Mutating a minibinder against a DNA repair methyltransferase

The target was methylated-DNA--[protein]-cysteine S-methyltransferase from a Gammaproteobacteria bacterium.

Target sequence: MSGCPDGRWDVVLAWPMGRLGVRLRGEAVSAVGFLPASVPERAPQSPAAARVAAAIEAYLHEGRSLAGVPVSLQGTAFRLRVWQALRGLRPGQVLSYGELAARLGSGARAVGGACRHNPVPLLVPCHRVVARNGPGGFAGHRDGWHADIKRWLLRHEGVESPPPRPY

Starting binder sequence: SPLRVYKLIVKVPSDPERIVRELFQIVLAIFNLTPEQQEEVERQIREQLEKEGRPPVVTIFLNVDGVPNVVRFTLVPDDDQ

Here is the predicted structure of the unmutated complex.
């Protein structure tokens, strides 16, 4: 469970793949978690949380961009470079790990590491970075449920599935 | 809204010249800048670190394609250093 460090989410929304947890630092999102449907929903408790929840719901229902939702990121300069470059990817736009690495003057392995440490998936759209022969990992996880979430997000954004691995 | 605001908490080394380079590279990852804009961003970063070796906050102002932007870096020591 890619979680909130304090063990608590400010908002928990329902969506087709289960629950989305959101944590704010001030008025900006500091964490997003993909949670099982067994986690109870939690209504936003502040105007900032309500605006974030509404933006996420608009993305889920209407495909509206999340680029305007403020995020609060903390990390090394390299991780911040990767995460900020990801924020420049629009819905429907994908890159391979190698392509993103080339943009940053780095290697695909280092970029993949930064993507795995992304504290705010969805809003920092690491799902838009894919392996040449499949989706790769997602949100620090390699299990099938997280792979399904990545595929759902890409499909929701109008991207065909990445080339499958051997069936 | 015409003003875009970026707030980042950056784990930085102690060497001011390394801090300048690292913050500059983060700004380059956010924006496609002209050489003139790059010089201005670097100038703003250097000016703030020259006054104080590692100020708690570094703030960058720039216009990109007619849109004003503010990038605010909160600098914290890098525990991995």
């Amino acid at each position: 469970m890619s979680g909130c460090p304090d063990g608590r989410w400010d908002v928990v929304l329902a969506w087709p793949m289960g629950r989305l947890g959101v944590r704010l630092r001030g008025e900006a999102v500091s964490a997003v978690g993909f949670l099982p449907a067994s986690v109870p929903e939690r209504a936003p408790q502040s105007p900032a949380a309500a605006r974030v929840a509404a933006a996420i719901e608009a993305y889920l229902h209407e495909g509206r961009s999340l680029a305007g939702v403020p995020v609060s990121l903390q990390g090394t300069a390299f991780r911040l470079r990767v995460w900020q470059a990801l924020r420049g990817l629009r819905p429907g736009q994908v890159l391979s790990y190698g392509e993103l690495a080339a943009r940053l003057g780095s290697g695909a392995r280092a970029v993949g590491g930064a993507c795995r440490h992304n504290p705010v998936p969805l809003l920092v759209p690491c799902h838009r970075v894919v392996a040449r022969n499949g989706p790769g990992g997602f949100a620090g996880h390699r299990d099938g449920w997280h792979a399904d979430i990545k595929r759902w997000l890409l499909r929701h954004e109008g991207v065909e599935s990445p080339p499958p691995r051997p069936y | 809204s015409p003003l875009r605001v970026y707030k980042l908490i950056v784990k930085v080394p102690s060497d001011p010249e390394r801090i300048v380079r690292e913050l500059f590279q983060i700004v380059l990852a956010i924006f496609n800048l002209t050489p003139e804009q790059q010089e201005e961003v670097e100038r703003q970063i250097r000016e703030q670190l020259e006054k104080e070796g590692r100020p708690p906050v570094v703030t960058i102002f720039l216009n990109v394609d007619g849109v004003p932007n503010v990038v605010r870096f909160t600098l914290v020591p890098d525990d991995d250093q």

All structures and binding outcomes described here were computed, and none was measured.

1. The first mutant changed I to V at position 26, in the binder's first helix, and computed binding stayed about level. I26 had rested against the target's A77, L80 and R81, and valine, one carbon smaller, reached the same residues. The extra carbon apparently added little. The starting design remained the incumbent, the best design so far.

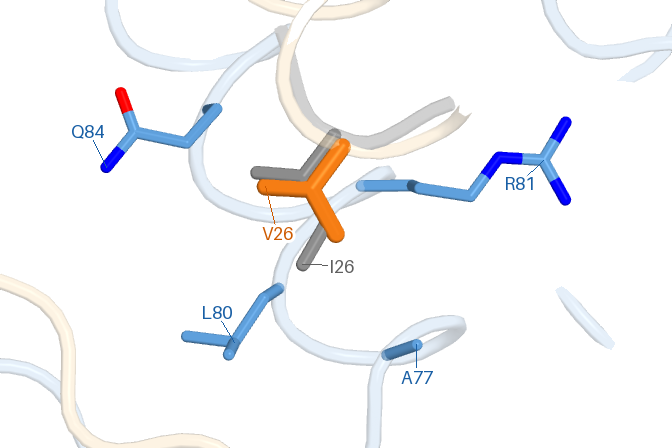
I to V at position 26 beside the target's A77, L80, R81 and Q84, with the old side chain gray, the new one orange and target residues blue. Here and below, any dashes link polar atoms that lie close in one sampled model; the description keeps to bonds found in a majority of the models.

2. Changing I to Y at position 30, a turn further along that helix, was expected to hurt. I30 had lain against the target's Q84, but the mutant could not be placed reliably on the target, so its contacts were unknown. A long aromatic side chain may have suited this spot less well than a compact aliphatic one. I30 stayed.

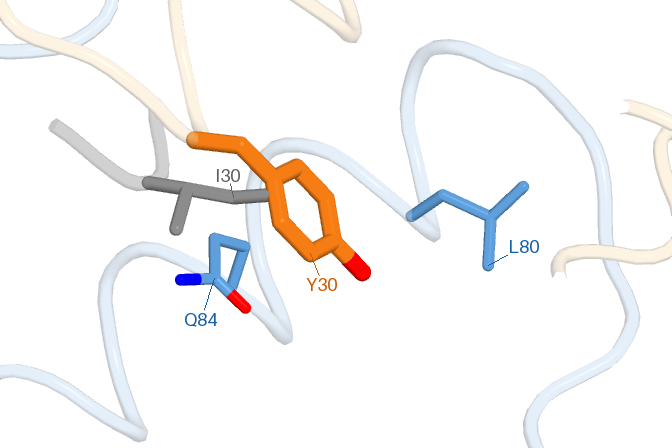
I to Y at position 30, with the target's L80 and Q84.

3. With V to H at position 10, in the binder's first strand, the modelled interaction got much weaker. V10 had touched the target's A77 and L80, both nonpolar, whereas the mutant yielded no trustworthy binding arrangement. A polar ring was probably a poor match for that hydrophobic surface, and the incumbent kept V10.

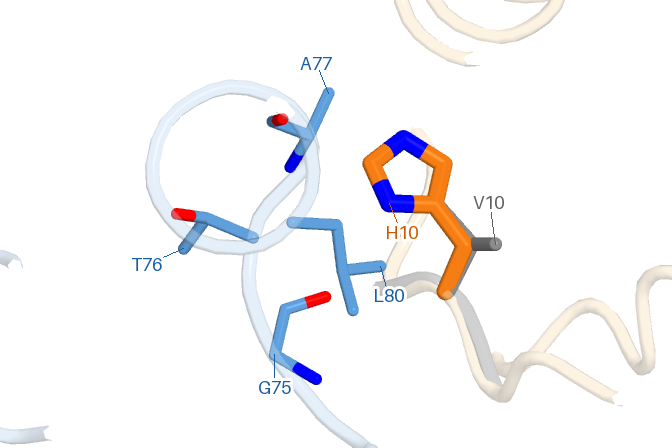
V to H at position 10, laid onto the earlier design's pose, with the target's G75, T76, A77 and L80.

4. Next came K to E at position 11, in the same strand, and computed binding went up sharply. K11 had sat against the target's G75 and shared a backbone-to-backbone hydrogen bond with it. Glutamate preserved both and added a hydrogen bond to the target's Q74. A carboxylate is a good hydrogen-bond acceptor, so this bond plausibly contributed, though the reversal of charge may also have mattered. This mutant became the incumbent.

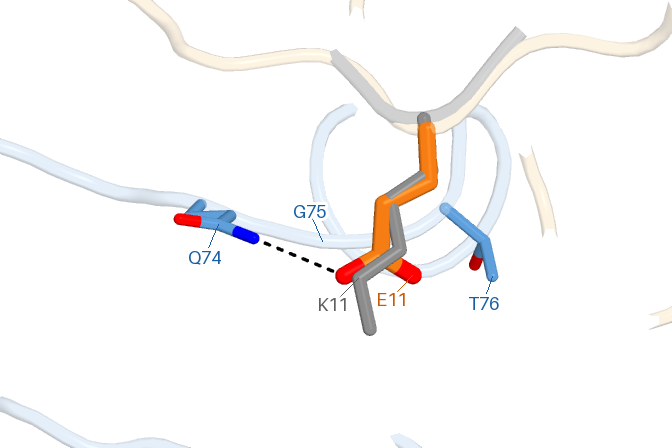
K to E at position 11, with the target's Q74, G75 and T76.

5. The mutation V to L at position 76, in the binder's third strand, scored about even with the incumbent. Valine and leucine each only grazed the target's Q74. At the fringe of the interface, exchanging one nonpolar side chain for another seemed to matter little, and the mutation was not kept.

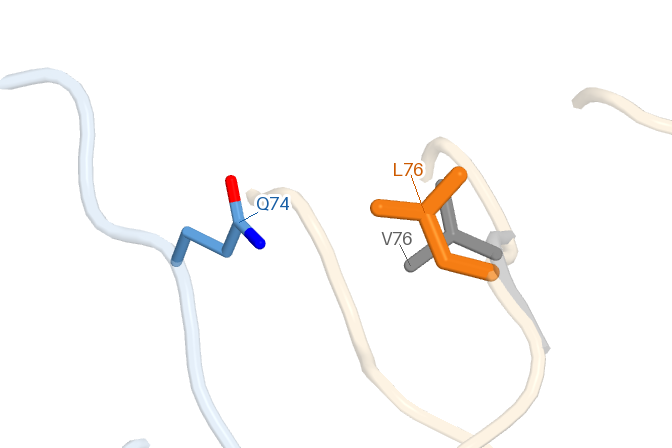
V to L at binder position 76, with the target's Q74.

6. A mutant with E to Q at position 11 was predicted to bind more weakly. Glutamine held on to the backbone hydrogen bond and the contact with the target's G75, but the hydrogen bond to Q74 disappeared. Because glutamine has nearly the shape of glutamate without its charge, the comparison suggested that the acidic group itself mattered. E11 was retained.

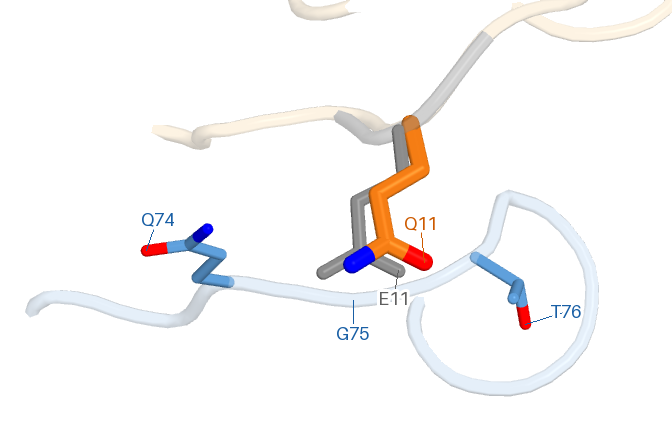
E to Q at position 11, with the target's Q74, G75 and T76.

7. Computed binding went down with L to I at position 8, in the binder's first strand. L8 had touched the target's L73 and Q84, while isoleucine met L80 instead. The two side chains are isomers, but isoleucine branches closer to the backbone, which may have kept it from reaching Q84. The incumbent kept L8.

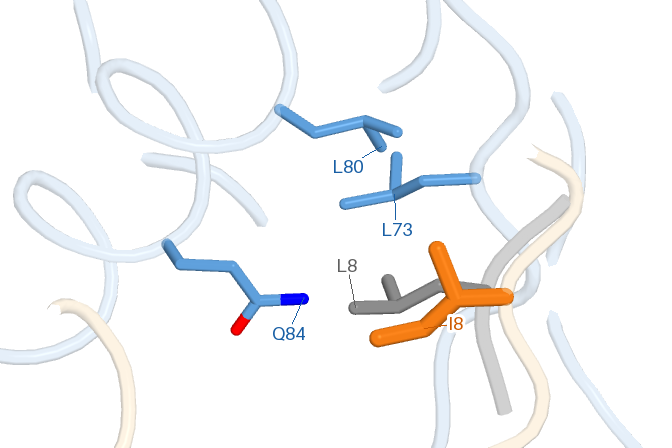
L to I at position 8, with the target's L73, L80 and Q84.

8. The mutation E to T at position 11 scored below the incumbent. Threonine maintained the backbone hydrogen bond to the target's G75 but lost both the close fit against that residue and the hydrogen bond to Q74. A contact gained between the binder's V10 and the target's A77 evidently did not compensate. As with glutamine, a neutral polar group seemed a poor substitute for the acid, and E11 stayed.

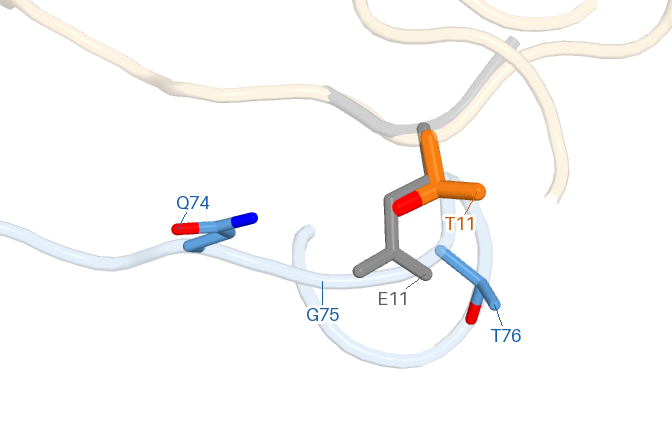
E to T at position 11, with the target's Q74, G75 and T76.

9. Changing A to V at position 29, in the binder's first helix, was expected to help. Alanine had reached only the target's R81, whereas valine also met Q84 and A85. Its two extra methyl groups probably filled spare room along the target's helix. The new incumbent carried both E11 and V29.

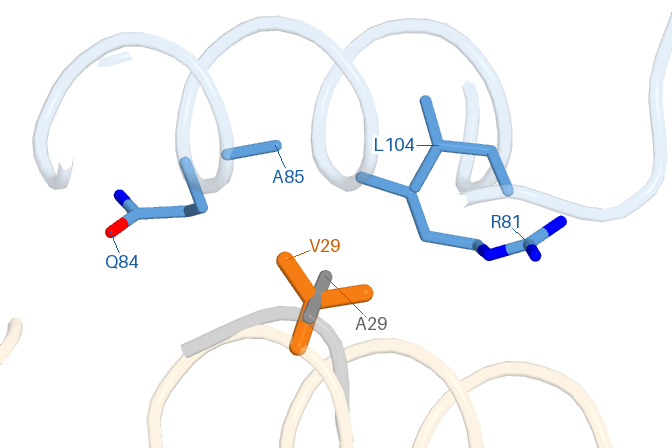
A to V at position 29, with the target's R81, Q84, A85 and L104.

10. I to Y at position 30 was tried again, now alongside E11 and V29, and the modelled interaction got weaker. This time the mutant could be placed: tyrosine lay against the target's Q84, as isoleucine had, and also formed a hydrogen bond with it. Those contacts did not account for the decline, but they showed that an added hydrogen bond need not improve a prediction. I30 was kept.

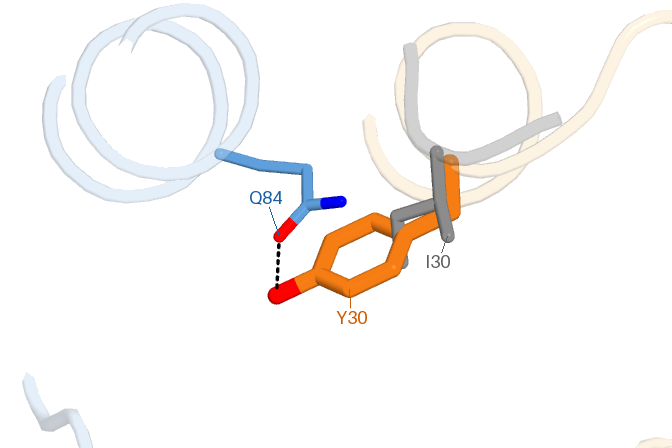
I to Y at position 30, with the target's Q84.

11. The mutant with V to L at position 10 was predicted to bind about as tightly as the incumbent. In the incumbent's model, V10 touched the target's L80. Leucine reached A77 as well, and the binder's L8 picked up a contact with L80. Taken with the histidine result, this suggested that aliphatic character counted for more here than exact size. V10 remained.

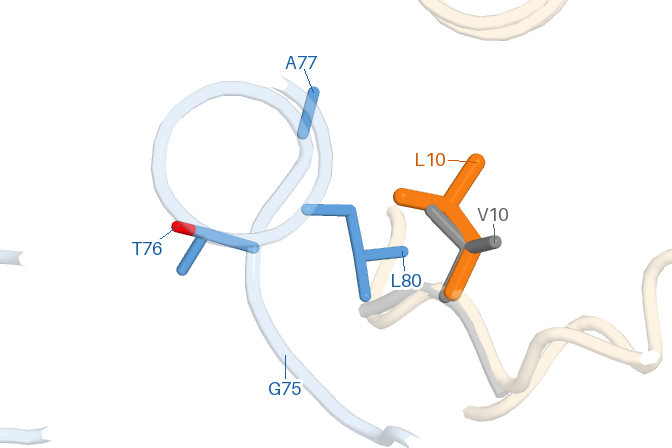
V to L at position 10, with the target's G75, T76, A77 and L80.

12. L to Q at position 8 left computed binding essentially unchanged. In the incumbent's model, L8 only brushed the target's L73, L80 and Q84, and glutamine settled against Q84. The position therefore did not appear to need a hydrophobic residue. Unlike isoleucine, both leucine and glutamine are unbranched at the beta carbon and reached Q84, so shape may have been what mattered. L8 stayed.

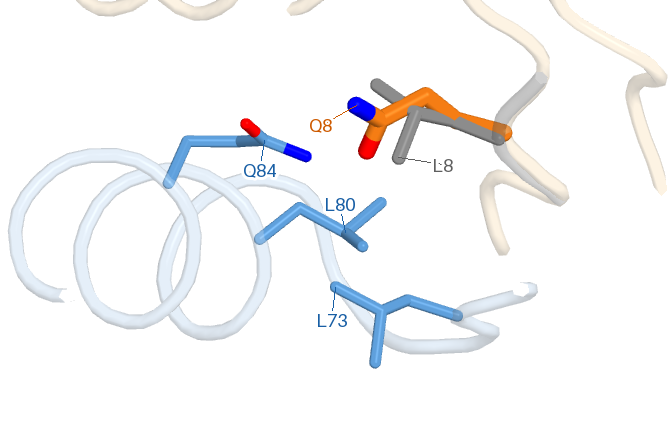
L to Q at position 8, with the target's L73, L80 and Q84.

13. With V to Y at position 29, the design scored far below the incumbent. V29 had nestled against the target's R81, Q84 and A85, but no dependable model of the mutant complex emerged. The space that accepted a step from alanine to valine was probably too small for an aromatic ring. V29 was retained.

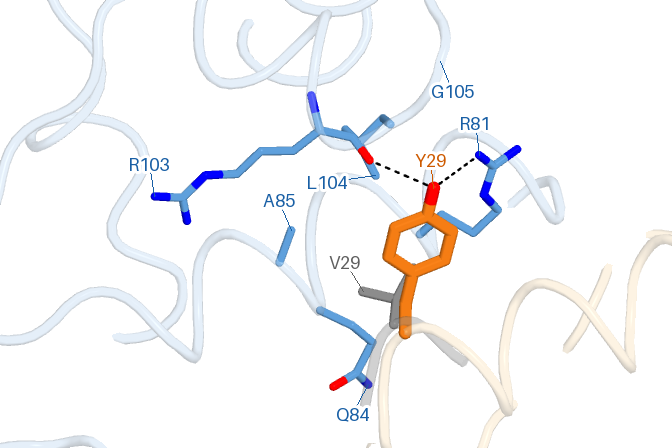
V to Y at position 29, with the target's R81, Q84, A85, R103, L104 and G105.

14. The mutation I to Y at position 26 was expected to hurt severely. I26 had rested on the target's A77 and L80, and the mutant's position on the target was left uncertain. Since valine had been tolerated here, the likely problem was tyrosine's bulk or its polar hydroxyl between the two helices. The incumbent kept I26.

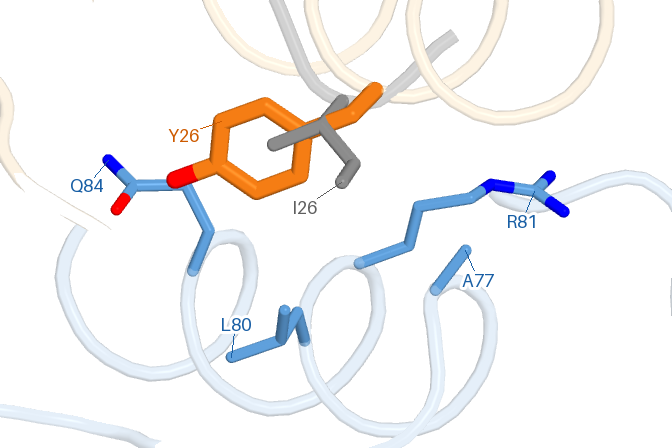
I to Y at position 26, with the target's A77, L80, R81 and Q84.

15. A mutant with E to D at position 11 was predicted to bind more tightly. Aspartate kept the hydrogen bond to the target's Q74, along with the backbone bond and contact with G75, though it no longer leaned on Q74 as glutamate had. Elsewhere, the binder's V10 gained a contact with the target's A77, and the binder's Q25 with the target's R81. The shorter acid may have let the partners settle together better, although the V10 contact had also appeared with threonine and could not explain the gain alone. This mutant became the incumbent.

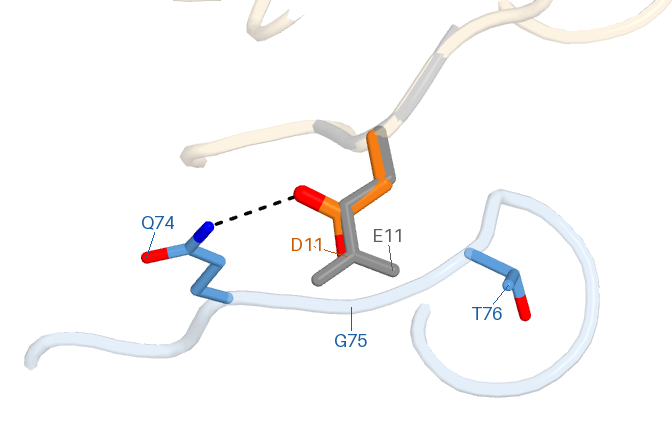
E to D at position 11, with the target's Q74, G75 and T76.

The best design overall differed from the start by K to D at position 11 and A to V at position 29. It was predicted to bind much more tightly than the starting design, and its interface was modelled with confidence.

Final binder sequence: SPLRVYKLIVDVPSDPERIVRELFQIVLVIFNLTPEQQEEVERQIREQLEKEGRPPVVTIFLNVDGVPNVVRFTLVPDDDQ

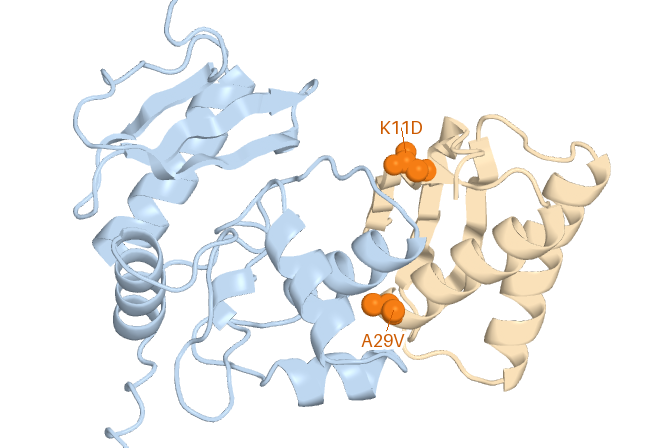
The whole final complex, with the target pale blue, the binder pale orange and the side chains that differ from the start as orange spheres.

The predictions favored a binder that gripped the target with both a strand and a helix. In the strand, the backbone of the binder's I9 hydrogen-bonded to the target's L73 and G75, and that of D11 to G75. Position 11 did best with an acid bonded to the target's Q74, aspartate ahead of glutamate, while lysine, glutamine and threonine fared less well. Position 10 suited valine or leucine against the target's A77 and L80, and position 8 accepted leucine or glutamine near the target's Q84.

In the binder's helix, the predictions favored compact aliphatic side chains facing the target's helix from A77 to A85: isoleucine or valine at position 26, valine at 29 and isoleucine at 30. The binder's E22 and Q25 also touched the target's A77 and R81, respectively, but were never varied. The predictions argued against isoleucine at binder position 8, histidine at 10 and tyrosine at 30, and strongly against tyrosine at 26 or 29.